User: The target is a plant protein from Pentapetalae, annotated as containing a plant-type leucine-rich repeat N-terminal domain, and this sequence may be just one domain. The site comprises strands and neighbouring loops.

Target: MGFSASLLLFPLLFFLLNPTWVHGNAELRALIDMKASLDPEGHHLRSWTINSNPCGGSFEGVACNEKGQVANISLQGKGLPGKLSPAIAELKHLTGLYLHYNSLNGEIPREVANLTKLSDLYLNVNHLSGEIPPEIGRMESLQGTMIQQLAQVSH

Starting minibinder, 75 residues: MVKIVLNIEDNKVIVTVETPKLKYFVVINRGKKKIKKESKEKIKEIMEKLEEAAESGDYEEIFRLLFELIETARE

The two are predicted to dock like this:
């Protein structure tokens, strides 16, 4: 019973020591979901592909920490026409989100406040609308933010 | 209608500006560092100018004043 374990341990140990074999990479899936929302026609974020490592240098605007986790998304001034997705909250190690100077519309997802490590949030100069989630003002990790939204329309 | 709200804490400033066309939300949090007393007084002066700019619909001045506020809070 135990003697065959030493012969099988080496292939199993390789499996455990190579986490890329185990990844249903939640961050990759979140980034691809975000791409579909931010850039629905696919003209701006072509480098964000399901078959690439987000931390491998091919994802425009994505920077990772030393542990290989997505830490910053810098896409200011890219002409993004879509919406910010709740999937952003799956990037649990995100410290900076820079989406200012785009053409984003829709509302800010409340899930943004679930980013407990987020220190910088810049969403100004877009076409965002609706209520600014009050939870954002209560984020203790947030060191700096500027949000600009269209005022409530009344007819 | 113009609505301006300022919240100043020892280490944190939150500013909300609402005008008929645009809403602005700014947070500066120094973490464990306190905002200088002199900076808090200057922020209150900036808020007075911000109210005037917002009521006159001077969006260029609103933007300039908000950046001045951010710089002041970080000093």
């Amino acid at each position: 019973m135990g003697f065959s374990a030493s012969l099988l341990l080496f292939p199993l140990l390789f499996f455990l020591l190579n986490p890329t074999w185990v990844h249903g990479n939640a961050e990759l899936r979140a980034l691809i979901d975000m791409k579909a929302s931010l850039d629905p026609e696919g003209h701006h974020l072509r480098s964000w592909t399901i078959n690439s490592n987000p931390c491998g240098g091919s994802f425009e605007g994505v920077a990772c920490n030393e542990k290989g986790q997505v830490a910053n998304i810098s896409l200011q001034g890219k002409g993004l026409p879509g919406k910010l997705s709740p999937a952003i909250a799956e990037l649990k190690h995100l410290t900076g989100l820079y989406l200012h100077y785009n053409s984003l519309n829709g509302e800010i997802p409340r899930e943004v406040a679930n980013l407990t490590k987020l220190s910088d949030l810049y969403l100004n100069v877009n076409h965002l609308s609706g209520e600014i989630p009050p939870e954002i003002g209560r984020m203790e990790s947030l060191q700096g933010t500027m949000i600009q939204q269209l005022a409530q329309v009344s007819h | 209608m113009v609505k301006i709200v300022l919240n100043i804490e020892d280490n944190k400033v939150i500013v909300t500006v609402e005008t008929p066309k645009l809403k602005y939300f700014v947070v500066i949090n120094r973490g464990k560092k306190k905002i200088k007393k002199e900076s808090k007084e200057k922020i209150k002066e900036i808020m007075e100018k911000l109210e005037e700019a917002a009521e006159s619909g001077d969006y260029e001045e609103i933007f300039r004043l908000l950046f001045e506020l951010i710089e002041t809070a970080r000093e």

How do they meet?

Model: All structures and binding outcomes here are predictions, with no affinity measurements behind them. The binder's third strand pairs with the target backbone from Gln143 to Ala151, while its second helix faces target Tyr122 and Met146.

User: What does F63D do in that helix?

Model: This candidate is a far better predicted binder and becomes the working design. Binder Phe63 only grazes target Tyr101 and Met146, whereas Asp63 rests against Tyr101 and hydrogen-bonds to it and Asn124. A short carboxylate appears to suit these polar partners.

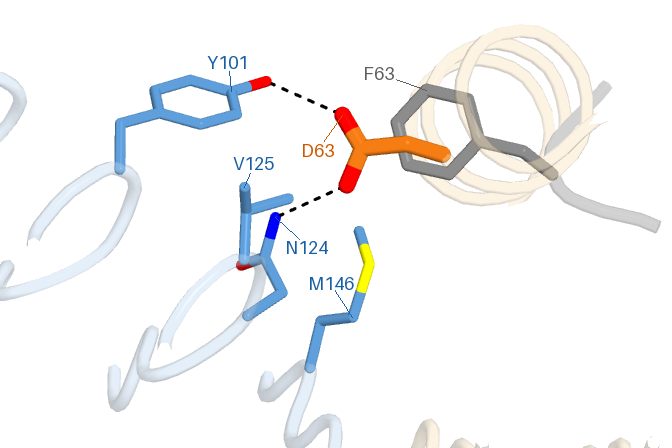
F63D is shown with the old side chain gray, the new one orange, and target Tyr101, Asn124, Val125 and Met146 blue. Only one of the repeated predictions is pictured each time, with dashes for its possible hydrogen bonds; the discussion ignores those that don't recur across predictions.

User: And I70D, along the same helix?

Model: It is a poorer predicted binder, so Ile70 stays. Aspartate keeps isoleucine's contacts with target Tyr122 and Met146 and adds a hydrogen bond to Tyr122, but binder Asp63 loses target Tyr101. Placing a charge against nonpolar methionine may cost more than the bond returns.

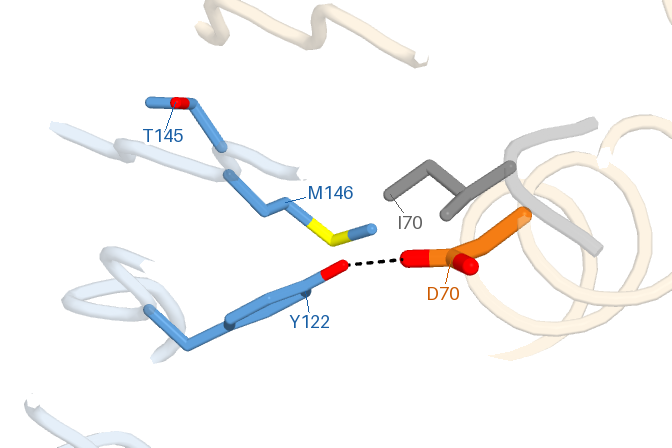
I70D is shown beside target Tyr122, Thr145 and Met146.

User: What about F25S in the third strand?

Model: By the model, it is far less likely to bind. Serine preserves the backbone pairing with target Ile147 but loses the ring's packing against Ile132, Gly137 and Ile147. It is probably too small and polar to cover this hydrophobic patch.

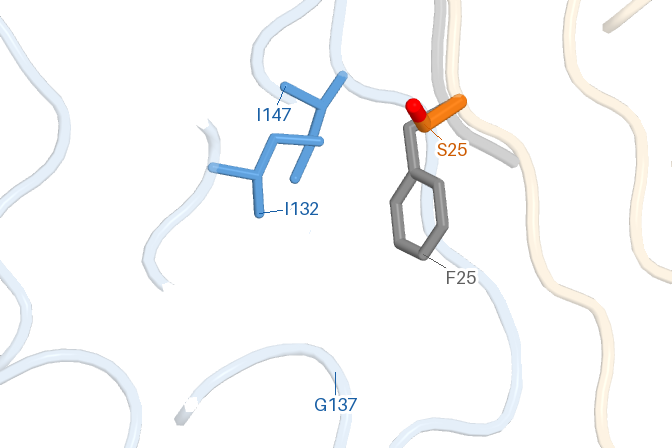
F25S is shown with target Ile132, Gly137 and Ile147.

User: How does F67W fare in the helix?

Model: It gives a better predicted binder and joins the working design. Both rings contact target Tyr122 and Met146, but tryptophan exchanges Asn124 for His100 and hydrogen-bonds to Tyr101. Its broader ring and indole NH plausibly suit this partly polar, aromatic surface.

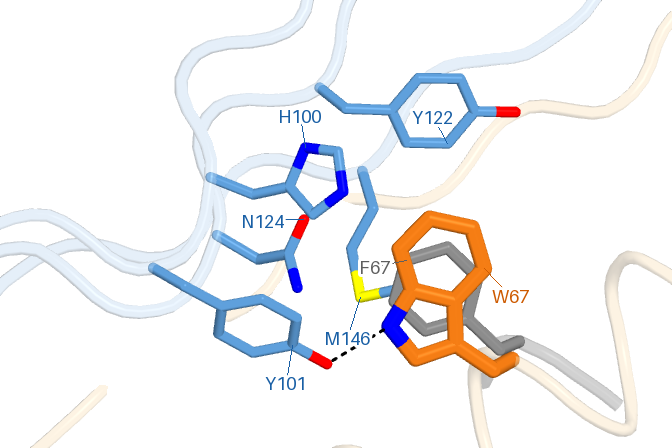
F67W is shown among target His100, Tyr101, Tyr122, Asn124 and Met146.

User: Suppose the strand takes V27I and I28V together?

Model: The candidate is more likely to bind, by the model, and both mutations carry forward. Binder residue 27 still pairs with and lies against target Thr145, and residue 28 still just brushes Gln143. Binder Arg74 gains a hydrogen bond to target Tyr122, but the contacts don't clearly explain the gain, and neither mutation can be credited alone.

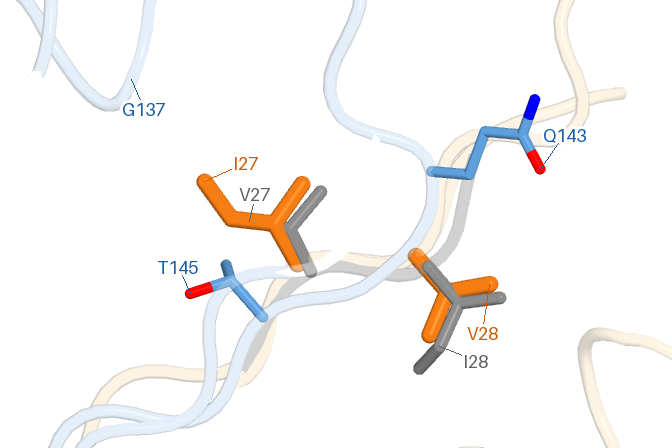
V27I and I28V are shown near target Gly137, Gln143 and Thr145.

User: What happens with F25Y plus I27V?

Model: Predicted binding is about the same, so the working design stands. Tyrosine keeps phenylalanine's contact with target Ile132 and adds packing against Thr145 and Ile147, while valine retains isoleucine's Thr145 contacts. Binder Arg74 loses its bond to target Tyr122. The mutations could be neutral or offset each other.

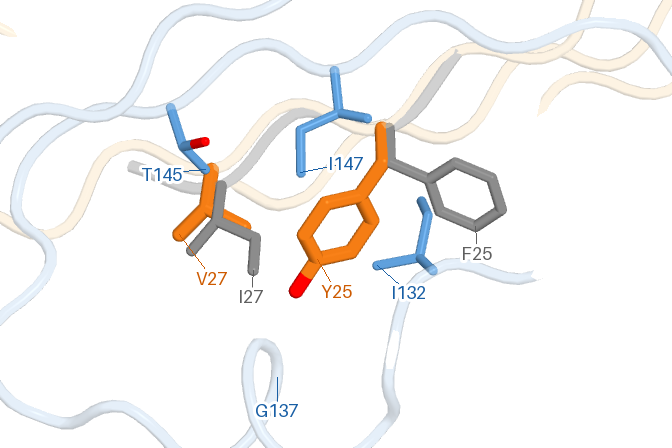
F25Y and I27V are shown with target Ile132, Thr145 and Ile147.

User: And D63H, back in the helix?

Model: That makes a poorer predicted binder. Histidine touches target Tyr101 and Val125 and still hydrogen-bonds to Asn124, but aspartate's bond to Tyr101 disappears. Binder Trp67 also loses target His100 and its own Tyr101 bond, suggesting that the bulkier ring disturbs its neighbour.

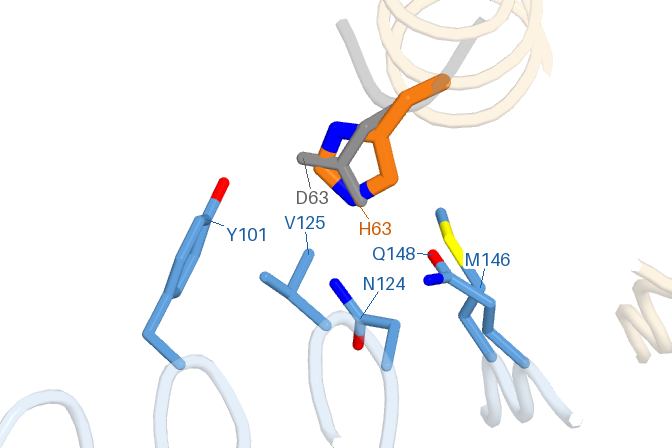
D63H is shown beside target Tyr101, Asn124 and Val125.

User: What does the reversion W67F do?

Model: The model makes it less likely to bind. Phenylalanine regains target Asn124 but gives up His100 and the Tyr101 hydrogen bond, and binder Arg74 loses its bond to target Tyr122. This supports the earlier reading of the indole, and Trp67 stays.

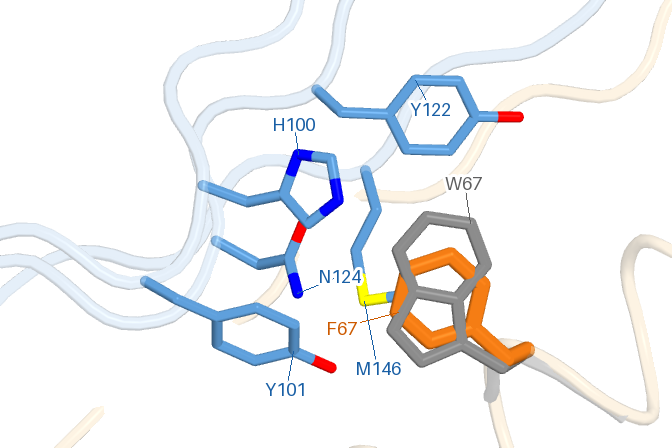
W67F is shown among target His100, Tyr101, Tyr122 and Asn124.

User: How about L22Y, early in the third strand?

Model: It is a comparable predicted binder and is not kept. Either side chain lies against target Gln148 and Leu150, so leucine seems sufficient. A new hydrogen bond from binder Tyr24 to target Gln148 brings no evident benefit.

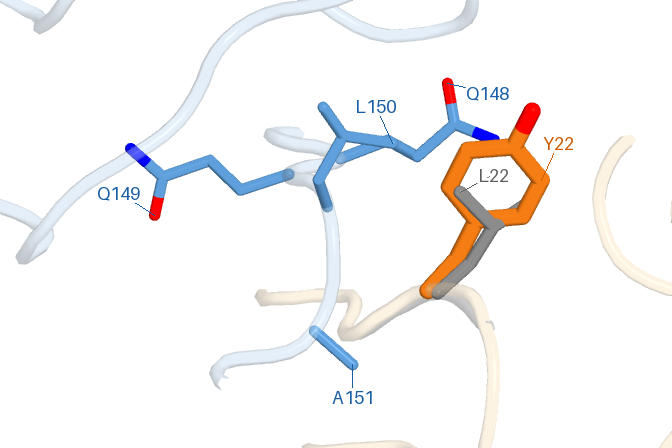
L22Y is shown near target Gln148 and Leu150.

User: D63E keeps the helix's charge. How does it compare?

Model: It is a poorer predicted binder. Glutamate still hydrogen-bonds to target Tyr101 and Asn124 but lacks aspartate's close packing with Tyr101. Its extra methylene probably loosens the fit, so length appears to matter even when the bonding partners are unchanged.

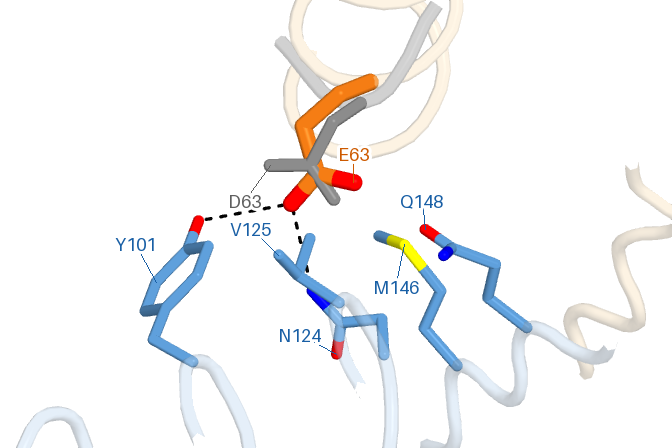
D63E is shown beside target Tyr101 and Asn124.

User: What about L66W with I70V, both in the helix?

Model: This candidate is less likely to bind, by the model. Both positions still contact target Met146, but binder Asp63 and Arg74 lose their hydrogen bonds to target Asn124 and Tyr122, respectively. Redistributing bulk may shift the helix, though neither mutation is isolated.

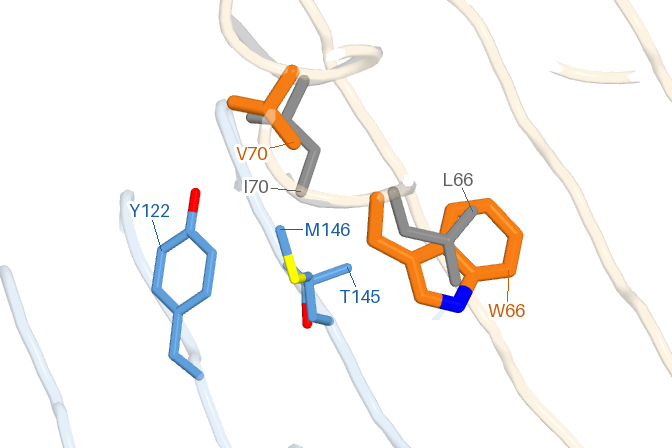
L66W and I70V are shown with target Tyr122, Thr145 and Met146.

User: And T19V with K21E, in the loop before the third strand?

Model: Predicted binding holds level, and neither is adopted. Binder residue 19 only skims target Ala151 either way. Residue 21 bonds to Ala151 through its backbone, which may explain why reversing its charge is tolerated.

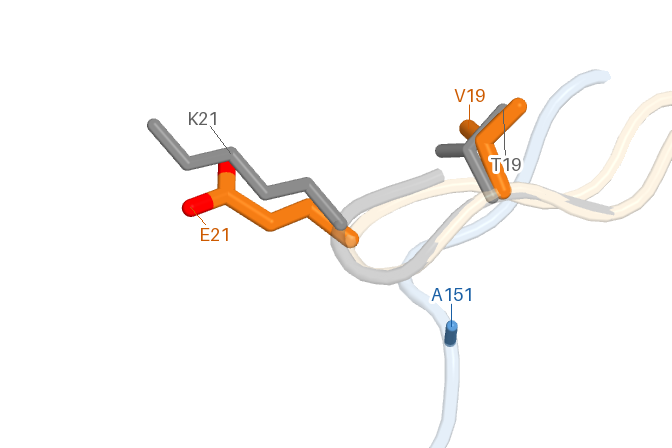
T19V and K21E are shown near target Ala151.

User: What comes of F25M in the strand with R74Q in the helix?

Model: By the model, it is about as likely to bind, leaving the working design unchanged. Methionine preserves the contact with target Ile132 and the Ile147 pairing. Glutamine forfeits arginine's salt bridge to target Asp120 and hydrogen bonds to Tyr122 and Gln143, suggesting these add little, unless methionine compensates.

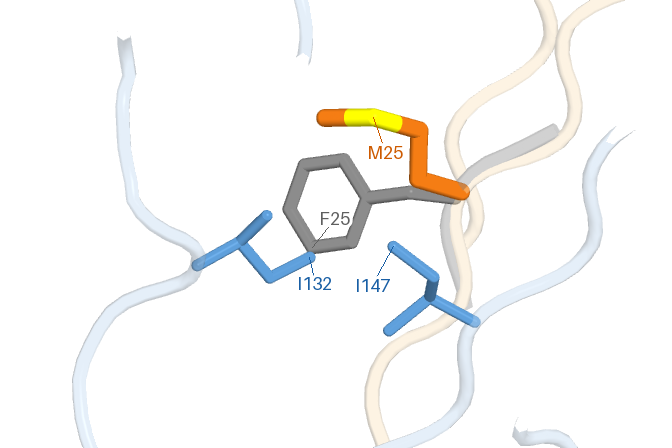
F25M is shown with target Ile132 and Ile147.

User: And F25L alone?

Model: It is a similar predicted binder, so Phe25 remains. Leucine likewise meets target Ile132 and pairs with Ile147, implying that hydrophobic bulk serves here without an aromatic ring.

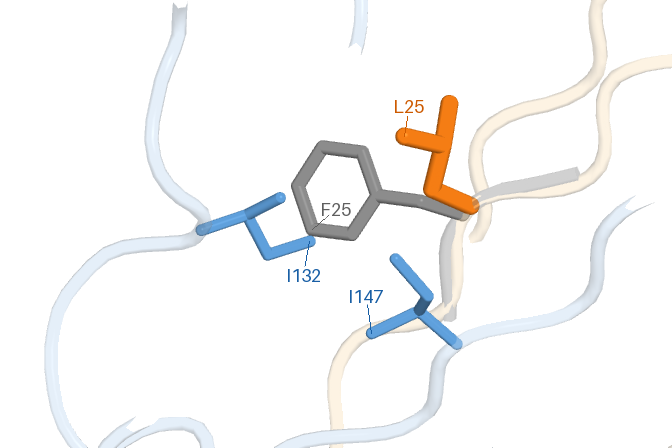
F25L is shown beside target Ile132 and Ile147.

User: How do P20I in the loop and I70K in the helix fare?

Model: Together they make a far poorer predicted binder. Binder residue 20 stays in marginal contact with target Ala151. Lysine keeps isoleucine's contact with target Met146 and reaches Tyr122, while binder Leu66 loses Met146. Charge beside that methionine may again be costly, though removing proline could also unsettle the loop.

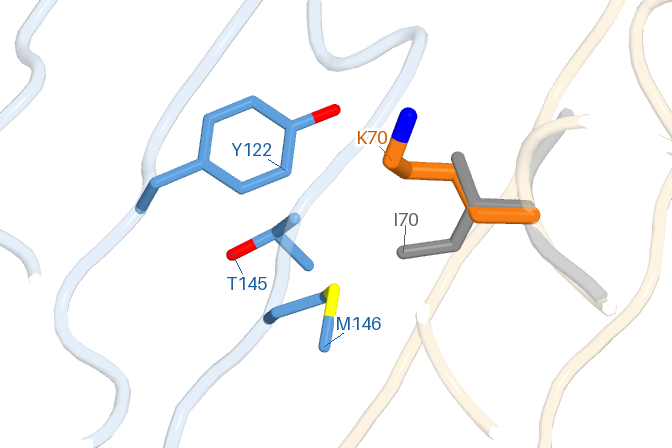
I70K is shown with target Tyr122, Thr145 and Met146.

User: What does K21L do in the loop?

Model: Predicted binding is essentially unchanged, and Lys21 stays. The backbone hydrogen bond to target Ala151 persists, consistent with the side chain mattering little.

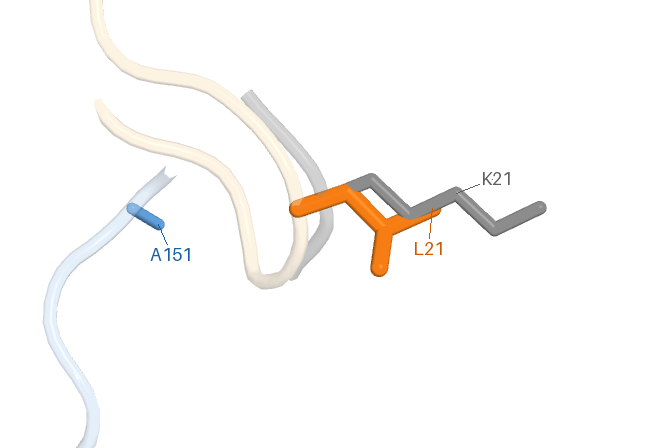
K21L is shown near target Ala151.

User: And K23Q in the strand with R74N in the helix?

Model: The candidate is about equally likely to bind, by the model, and is not kept. Glutamine retains the pairing and packing with target Gln149 but drops lysine's hydrogen bond to the Gly130 backbone. Asparagine replaces arginine's polar network with no lasting contact, so those interactions appear dispensable.

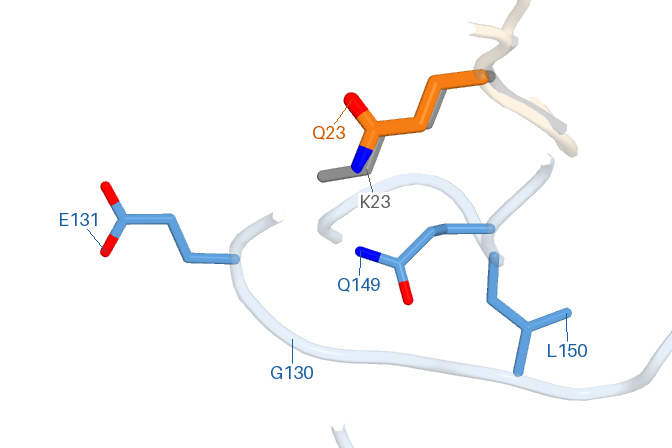
K23Q is shown beside target Gly130 and Gln149.

User: Which design comes out best overall?

Model: The working design carrying F63D, F67W, V27I and I28V is a far better predicted binder than the start, with a confidently modelled interface.

Final sequence: MVKIVLNIEDNKVIVTVETPKLKYFVIVNRGKKKIKKESKEKIKEIMEKLEEAAESGDYEEIDRLLWELIETARE

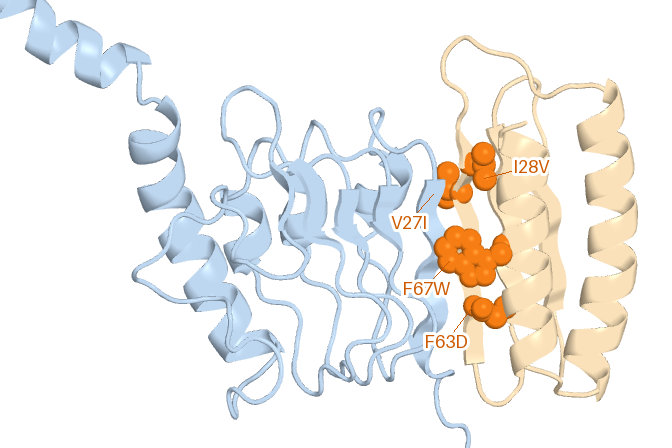
The final complex is shown with the target pale blue, the binder pale orange, and side chains that differ from the start as orange spheres.

User: What does this target want from a binder?

Model: The predictions favor a strand paired along target Gln143 to Ala151, with a sizeable hydrophobic side chain at binder position 25 against target Ile132. Phenylalanine or leucine serves, as do tyrosine and methionine in paired mutations. Binder Ile27 and Val28 are favored together.

On the helix, they favor a short aspartate at 63 for target Tyr101 and Asn124, tryptophan at 67 spanning target His100, Tyr101, Tyr122 and Met146, and nonpolar Leu66 and Ile70 against that methionine. Binder positions 19, 21, 22, 23 and 74 tolerate the substitutions tried.

They disfavor serine at 25, longer or bulkier residues at 63, charge at 70, and the combination of Trp66 and Val70. An added hydrogen bond alone is no assurance of better predicted binding.